Target, a bacterial type II toxin-antitoxin system RelE/ParE family toxin: MPFTLHYHPAVRVEDLPLIDRKIKDRIRKAIEERLQTAPQDYGVPLRKSLKGYWKLRVGDYRVVFKIVESEVWILGIRHRKSVYMEIGAGM

Starting antibody Fv: VH: EVQLVQSGAEVKKPGSSVKVSCKASGGFFRRDLISWVRQAPGQGLEWMGGIIVVIGTANYAQKFQGRVTITADESTSTAYMELSSLRSEDTAVYYCARLNLIYNDGLIWGQGTLVTVSS VL: NFMLTQPHSVSESPGKTVTISCTRSSGGGVISVVYWYQQRPGSAPTTVIYRSSERPSGVPDRFSGSIDSSSNSASLTISGLKTEDEADYYCQSDDIFDDITVFGGGTKLTVL

Predicted structure:
């Protein structure tokens, strides 16, 4: 069952500009091939203060997303060292 | 009550350049995507390029790479599009269009600027 | 780069329903957020659907938008057609990874 992908505006304005072109291409491919088709199979659920969110690992980057019915909301695309600090601050 | 007001119509000779301005009022400009879209007589909408104001770097459609320069001045809430080496086929109405990236609630279009290229 | 393909024209009688398709192809990738614009002759385009299915204030609820990810397409549906709906309709989507905007070729709607 295909899911509709949505991207939070901060992904476009803050996250993607910091990421090298080749790495962006890998991340796009991973999101479109995995999260559109089977986000719960490829994603890892997050715990504690991030319960209800999911992550997808692509190299040193993490794609944080949420699943709502048949929709996948991409909330952040960050380097693994910084991904959880910014989500926690926004929470 | 957000408005985009573009500079007036221009008549240009082949080989010259045109610079169209697009002033935004009544809104937050920094997090906007400003796109430039043209429409030749009887034709569809053709995206030329755009700029996310806070990033400051423009992106262009491949067709226009090398001929178009898009800039934004946050202090005056004004975006600009300059098209060089004009040809008769560049005769079109040039629109700026704005999307607020925080709210993402639909494009606001300027009134359009007719650029006529004739000898 | 991807393309958005629309039928060149559609026509239907007043009171009926029309659906205009917008299919993403070329360059791979999946259809995502889609916008729809109405343009009457001599006027700038106006938004009739944003974020694939949302209507701006002032747009009648007989305009609706949807996404079909399995066919990689979006649709604009106009029910209860009125003669005033006769216009050109454009779909648009962004590639946020390459930071480009793509418009469909446009569909001329005739209300007969």
């Amino acid at each position: 069952m295909p899911f509709t992908l949505h991207y939070h505006p901060a992904v476009r304005v803050e996250d993607l500009p910091l990421i090298d072109r080749k790495i962006k291409d890998r991340i796009r491919k991973a999101i479109e091939e995995r999260l559109q088709t089977a986000p719960q199979d490829y994603g890892v659920p997050l715990r504690k203060s991030l319960k209800g969110y999911w992550k997808l690992r692509v190299g040193d980057y993490r794609v944080v997303f949420k699943i709502v019915e048949s929709e996948v909301w991409i909330l952040g695309i960050r380097h693994r060292k910084s991904v959880y600090m910014e989500i926690g601050a926004g929470m | 009550e957000v408005q985009l007001v573009q500079s007036g119509a221009e008549v240009k000779k082949p080989g010259s350049s045109v610079k169209v301005s697009c002033k935004a009022s009544g809104g937050f400009f920094r997090r906007d995507l400003i796109s430039w879209v043209r429409q030749a007589p009887g034709q569809g909408l053709e995206w030329m390029g755009g700029i996310i104001v806070v990033i400051g770097t423009a992106n262009y459609a491949q067709k226009f790479q090398g001929r178009v320069t898009i800039t934004a001045d946050e202090s005056t809430s004004t975006a600009y599009m300059e098209l060089s080496s004009l040809r008769s086929e560049d005769t079109a109405v040039y629109y700026c269009a704005r999307l607020n990236l925080i709210y993402n609630d639909g494009l606001i279009w300027g009134q359009g600027t007719l650029v006529t290229v004739s000898s | 780069n991807f393309m958005l393909t629309q039928p060149h024209s559609v026509s239907e009688s007043p009171g009926k329903t029309v659906t205009i398709s917008c299919t993403r192809s070329s360059g791979g990738g999946v259809i995502s957020v889609v916008y729809w614009y109405q343009q009457r002759p001599g006027s700038a385009p106006t938004t009739v659907i944003y974020r694939s299915s949302e209507r701006p204030s002032g747009v009648p609820d007989r305009f609706s938008g949807s996404i079909d990810s399995s066919s990689n397409s979006a649709s604009l549906t106009i029910s209860g057609l009125k003669t005033e709906d006769e216009a050109d309709y454009y779909c648009q989507s962004d590639d946020i990874f390459d930071d480009i905007t793509v418009f469909g070729g446009g569909t001329k709607l005739t209300v007969l």

The site comprised helical segments from P9 to Q36, strand residues T4 to Y7 and I77, and the loop at P2 and F3. Target residues carry no prefix, H: and L: mark the antibody's heavy and light chains, and numbering is sequential along each chain. At the start, CDR-L3 set L:I96 and L:F97 against Y7 and L16, while its aspartates paired with R12, R21 and R28. The heavy chain met R12, V13, E14 and P17. All structures and binding outcomes here are computed predictions, not measurements.

Trial 1 made the change H:I102->Y in CDR-H3, where isoleucine only grazed P9. It was predicted to strengthen binding greatly, and the variant became the parent sequence, the best so far and the basis for comparison. Tyrosine held no steady target contact in this model, so the contacts did not explain the gain.

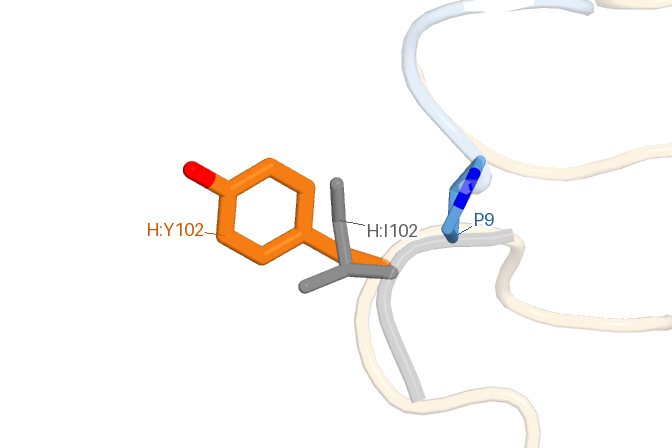
H:I102->Y near P9, with the old side chain gray, the new one orange and the target blue. Each close-up shows one of several predicted models, with close polar atoms joined by dashes; the text follows the consensus of the predictions, so the two can differ.

Trial 2 combined H:I55->M + L:I31->V. The CDR-H2 isoleucine lay against V13 and P17, while the CDR-L1 isoleucine had no lasting contact. The pair was computed to be unfavorable and was dropped. Methionine kept P17 but lost V13, and valine just brushed Q36. The lost packing may have mattered, but neither change was tested alone.

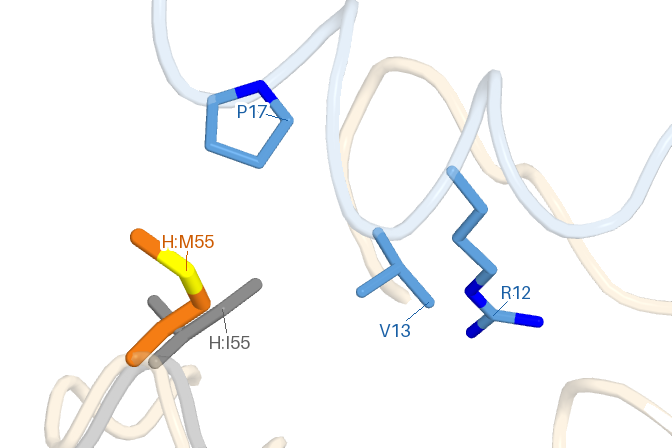
H:I55->M beside R12, V13 and P17.

Trial 3 introduced L:F97->K in CDR-L3, replacing a ring nestled among Y7, L16, K24, R28 and I77. The variant was predicted to bind far more weakly and was set aside. It could not be placed reliably on the target. A positive charge probably suited neither the nonpolar patch nor its basic neighbors.

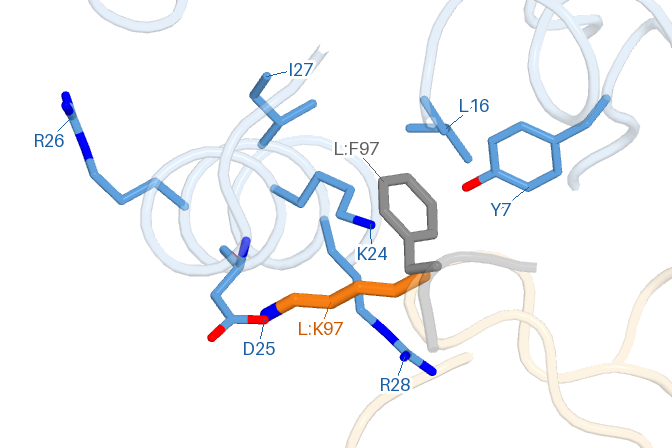
L:F97->K laid onto the parent's pose, with Y7, L16 and K24 to R28.

Trial 4 tested L:V30->E in CDR-L1, where valine rested on Q36. The change was expected to reduce affinity and was not kept. Glutamate still touched Q36, and H:Y102 gained a hydrogen bond to E14. The cost may have come from partly burying a charge.

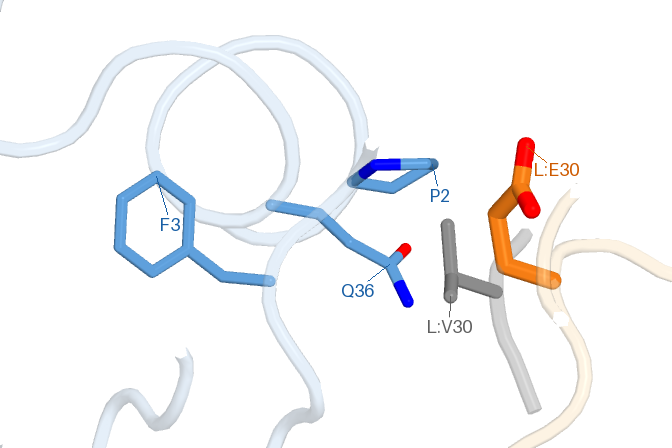
L:V30->E with P2, F3 and Q36.

Trial 5 paired L:V30->L + L:F97->M, altering the contact with Q36 and the ring among Y7, L16, K24, R28 and I77. Together they were predicted to weaken binding, and the parent sequence stood. Leucine added P2 and methionine added I27, but L:I96 lost L16. A flexible chain may have filled the patch less well than a ring, although this trial could not separate the changes.

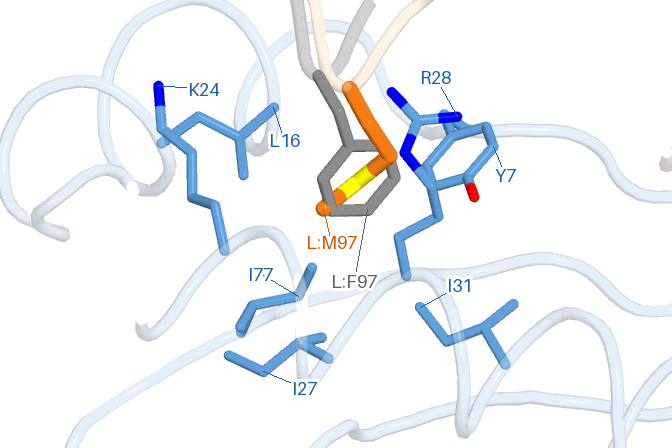
L:F97->M among Y7, L16, K24, I27, R28 and I77.

Trial 6 made L:G29->D in CDR-L1, where glycine lightly touched E32. Predicted binding was essentially unchanged, so glycine stayed. Aspartate packed against E32 and formed a backbone hydrogen bond with it, while hydrogen bonds to E14 and L5 appeared elsewhere. Repulsion between the new carboxylate and E32 plausibly offset these gains.

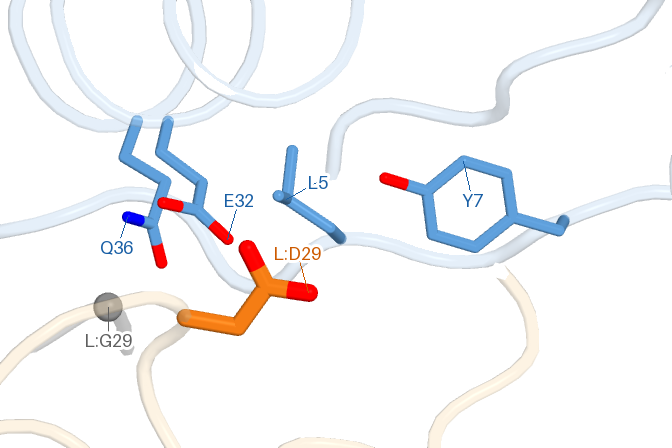
L:G29->D with L5, Y7, E32 and Q36.

Trial 7 tested L:S52->D in CDR-L2, where serine had no steady partner on the target. The change was expected to enhance affinity and joined the parent sequence. Aspartate lay against H6 and hydrogen-bonded to it, a natural pairing for a carboxylate and a histidine, and a likely source of the gain. Elsewhere, H:Y102 bonded to E14, L:V30 reached E32 and L:I67 met T4, while L:D99 lost its salt bridge to R12.

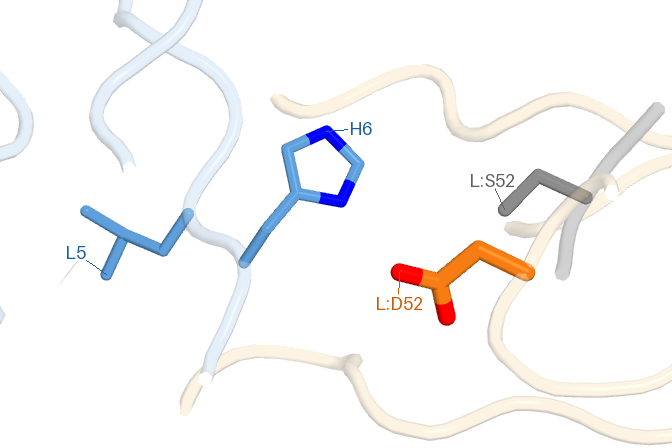
L:S52->D beside L5 and H6.

Trial 8 applied L:F97->D to the ring contacting Y7, L16, K24, R28 and I77. It was computed to be strongly unfavorable and was discarded. No trustworthy pose emerged. Since both charges had fared badly here, the loss of a large nonpolar group seemed more important than the sign of the charge.

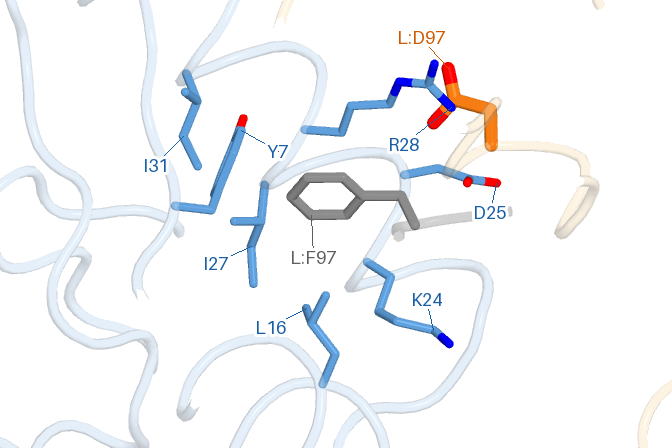
L:F97->D laid onto the parent's pose, with Y7, L16, K24, D25 and R28.

Trial 9 changed the same ring, with the same partners, by L:F97->M alone. This variant was predicted to bind much more weakly, and phenylalanine remained. Methionine kept most of those partners but exchanged K24 for I27, and the H:Y102 bond to E14 disappeared. Hydrophobicity alone was apparently insufficient, suggesting a role for the flat, rigid ring. The loss was milder in trial 5, but the parent sequences differed, so L:V30->L could not be credited.

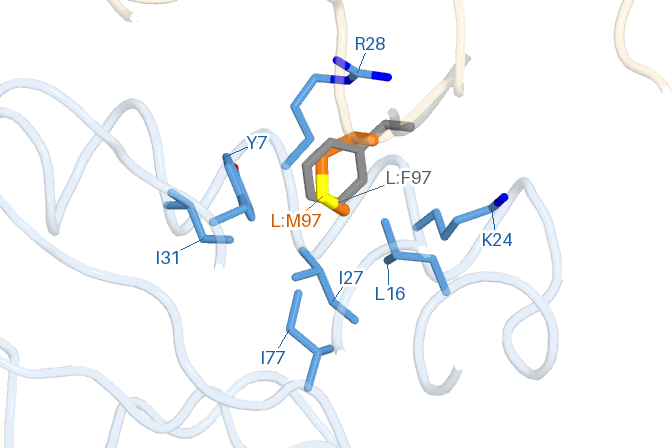
L:F97->M with Y7, L16, K24, I27, R28 and I77.

Trial 10 introduced L:G29->K where glycine skimmed R28 and E32. The change was predicted to weaken binding and was dropped. Lysine formed a salt bridge with E32 but also approached R28, and L:D52 lost its hold on H6. With opposite target charges so close together, either charge at this position probably met some repulsion.

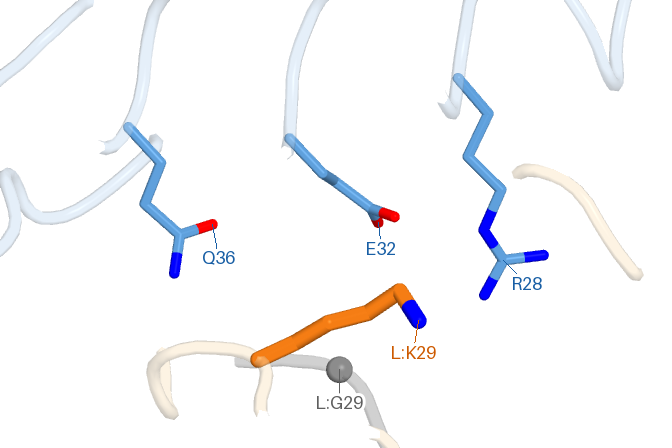
L:G29->K near R28, E32 and Q36, with the parent laid onto the new pose.

Trial 11 made L:V30->K, replacing a valine that now touched both E32 and Q36. It was expected to reduce affinity and was not carried forward. Lysine kept only Q36 and formed no salt bridge with E32, while the L:D52 contacts with H6 and the L:I67 contact with T4 vanished. As with glutamate, a long charged side chain seemed to fit less well than compact valine.

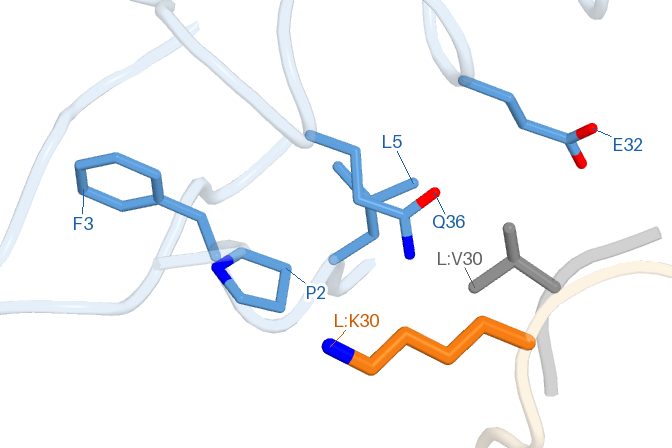
L:V30->K with P2, F3, L5, E32 and Q36.

Trial 12 tested L:S32->K in CDR-L1, where serine sat against Y7. The result was computed to be highly unfavorable, leaving the parent sequence in place. Lysine gave up Y7 and only grazed L5, while L:V30 lost E32 and L:D52 lost H6. The larger side chain may have shifted the light chain on the target.

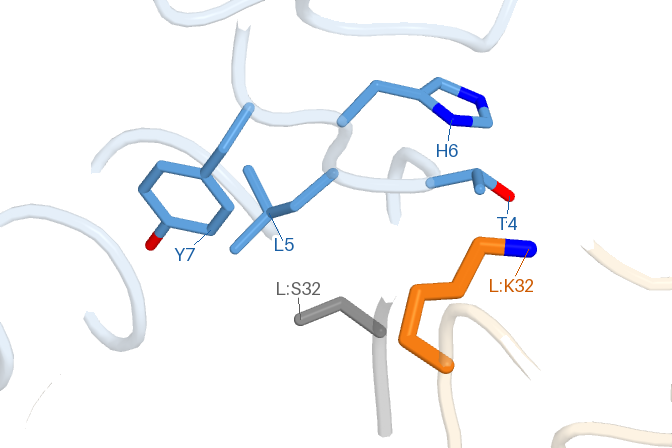
L:S32->K beside T4, L5, H6 and Y7.

Trial 13 made H:Y102->K. In the current parent sequence, tyrosine lay against A10 and V13 and hydrogen-bonded to E14. Affinity was expected to stay about the same, and tyrosine was retained. Lysine made no steady contact, though H:R31 gained packing against V13 and E14. The tyrosine contacts therefore looked dispensable, and the gain in trial 1 may have owed more to removing isoleucine.

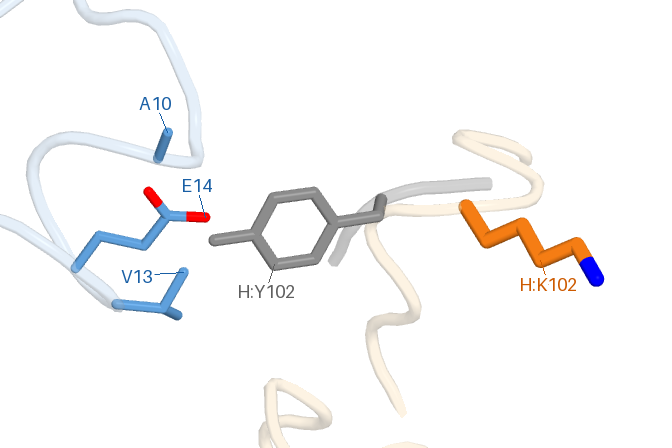
H:Y102->K with A10, V13 and E14.

Trial 14 combined L:V30->Y + L:D94->Q. Valine touched E32 and Q36, and the CDR-L3 aspartate packed against R12 in a salt bridge. The variant was predicted to bind far more weakly and was set aside. Tyrosine traded E32 for P2, glutamine made only a hydrogen bond to R12, and L:D52 and L:I67 lost H6 and T4. Added bulk or lost charge could each have contributed, even though L:D99 regained its bridge to R12.

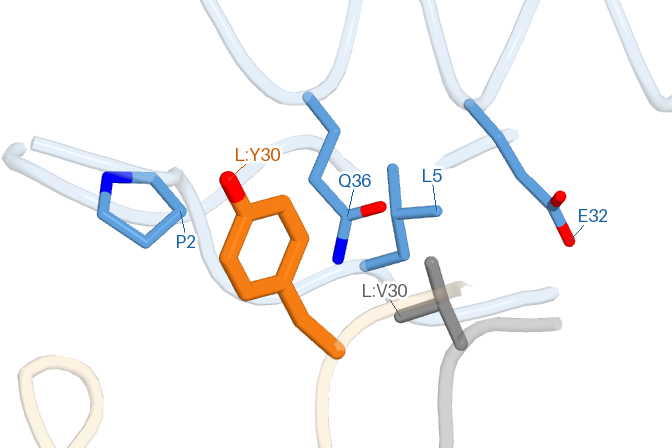
L:V30->Y with P2, L5, E32 and Q36.

Trial 15 paired H:L99->E + H:L107->V at CDR-H3 leucines that had no steady target contact. The pair was computed to be favorable, and both entered the parent sequence. Neither new residue engaged the target, but framework residue L:S69 gained a hydrogen bond to the T4 backbone. An indirect effect on loop shape or chain pairing was possible, though the contacts did not establish a cause and neither change was isolated.

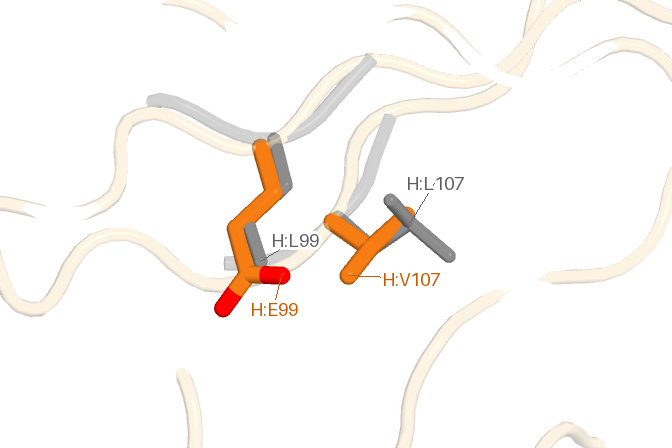
H:L99->E + H:L107->V, with no target residue near enough to be drawn.

Trial 16 introduced L:D99->W in CDR-L3, where aspartate now formed a salt bridge with K24. The change was predicted to weaken binding and was not kept. Tryptophan made only glancing contact with R12, so it probably sacrificed a charge pair without finding a surface to cover.

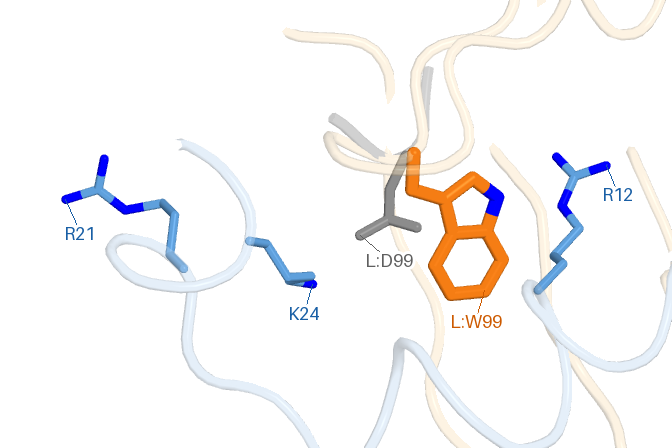
L:D99->W near R12, R21 and K24.

The best design overall came from trial 15 and carried H:L99->E + H:I102->Y + H:L107->V + L:S52->D. It was predicted to bind far more tightly than the start, with a confidently modeled interface.

Final sequence: VH: EVQLVQSGAEVKKPGSSVKVSCKASGGFFRRDLISWVRQAPGQGLEWMGGIIVVIGTANYAQKFQGRVTITADESTSTAYMELSSLRSEDTAVYYCARENLYYNDGVIWGQGTLVTVSS VL: NFMLTQPHSVSESPGKTVTISCTRSSGGGVISVVYWYQQRPGSAPTTVIYRDSERPSGVPDRFSGSIDSSSNSASLTISGLKTEDEADYYCQSDDIFDDITVFGGGTKLTVL

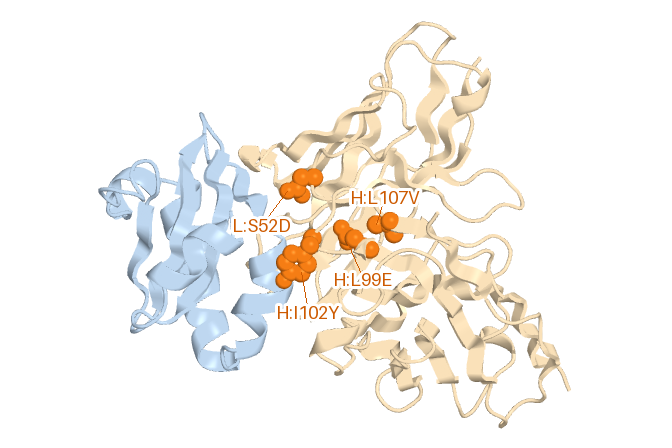
The final complex, with the target pale blue, the antibody pale orange and side chains that differ from the start as orange spheres.

For this target, the predictions favored an interface built around CDR-L3, with L:F97 on the patch formed by Y7, L16 and I77, and L:I96 alongside. Around them, L:D94, L:D95, L:D98 and L:D99 met the basic residues R12, R21, K24 and R28, although only L:D99 was changed in isolation. They also favored an aspartate at L:52 facing H6 and compact CDR-L1 residues, namely L:G29, L:V30 and L:S32. In CDR-H3, tyrosine at H:102 outranked isoleucine and lysine did about as well as tyrosine, while H:E99 and H:V107 were favored as a pair. The changes to avoid, on these predictions, were a charge or methionine in place of L:F97, lysine at L:29 or L:32, either charge at L:30, and tryptophan in place of L:D99.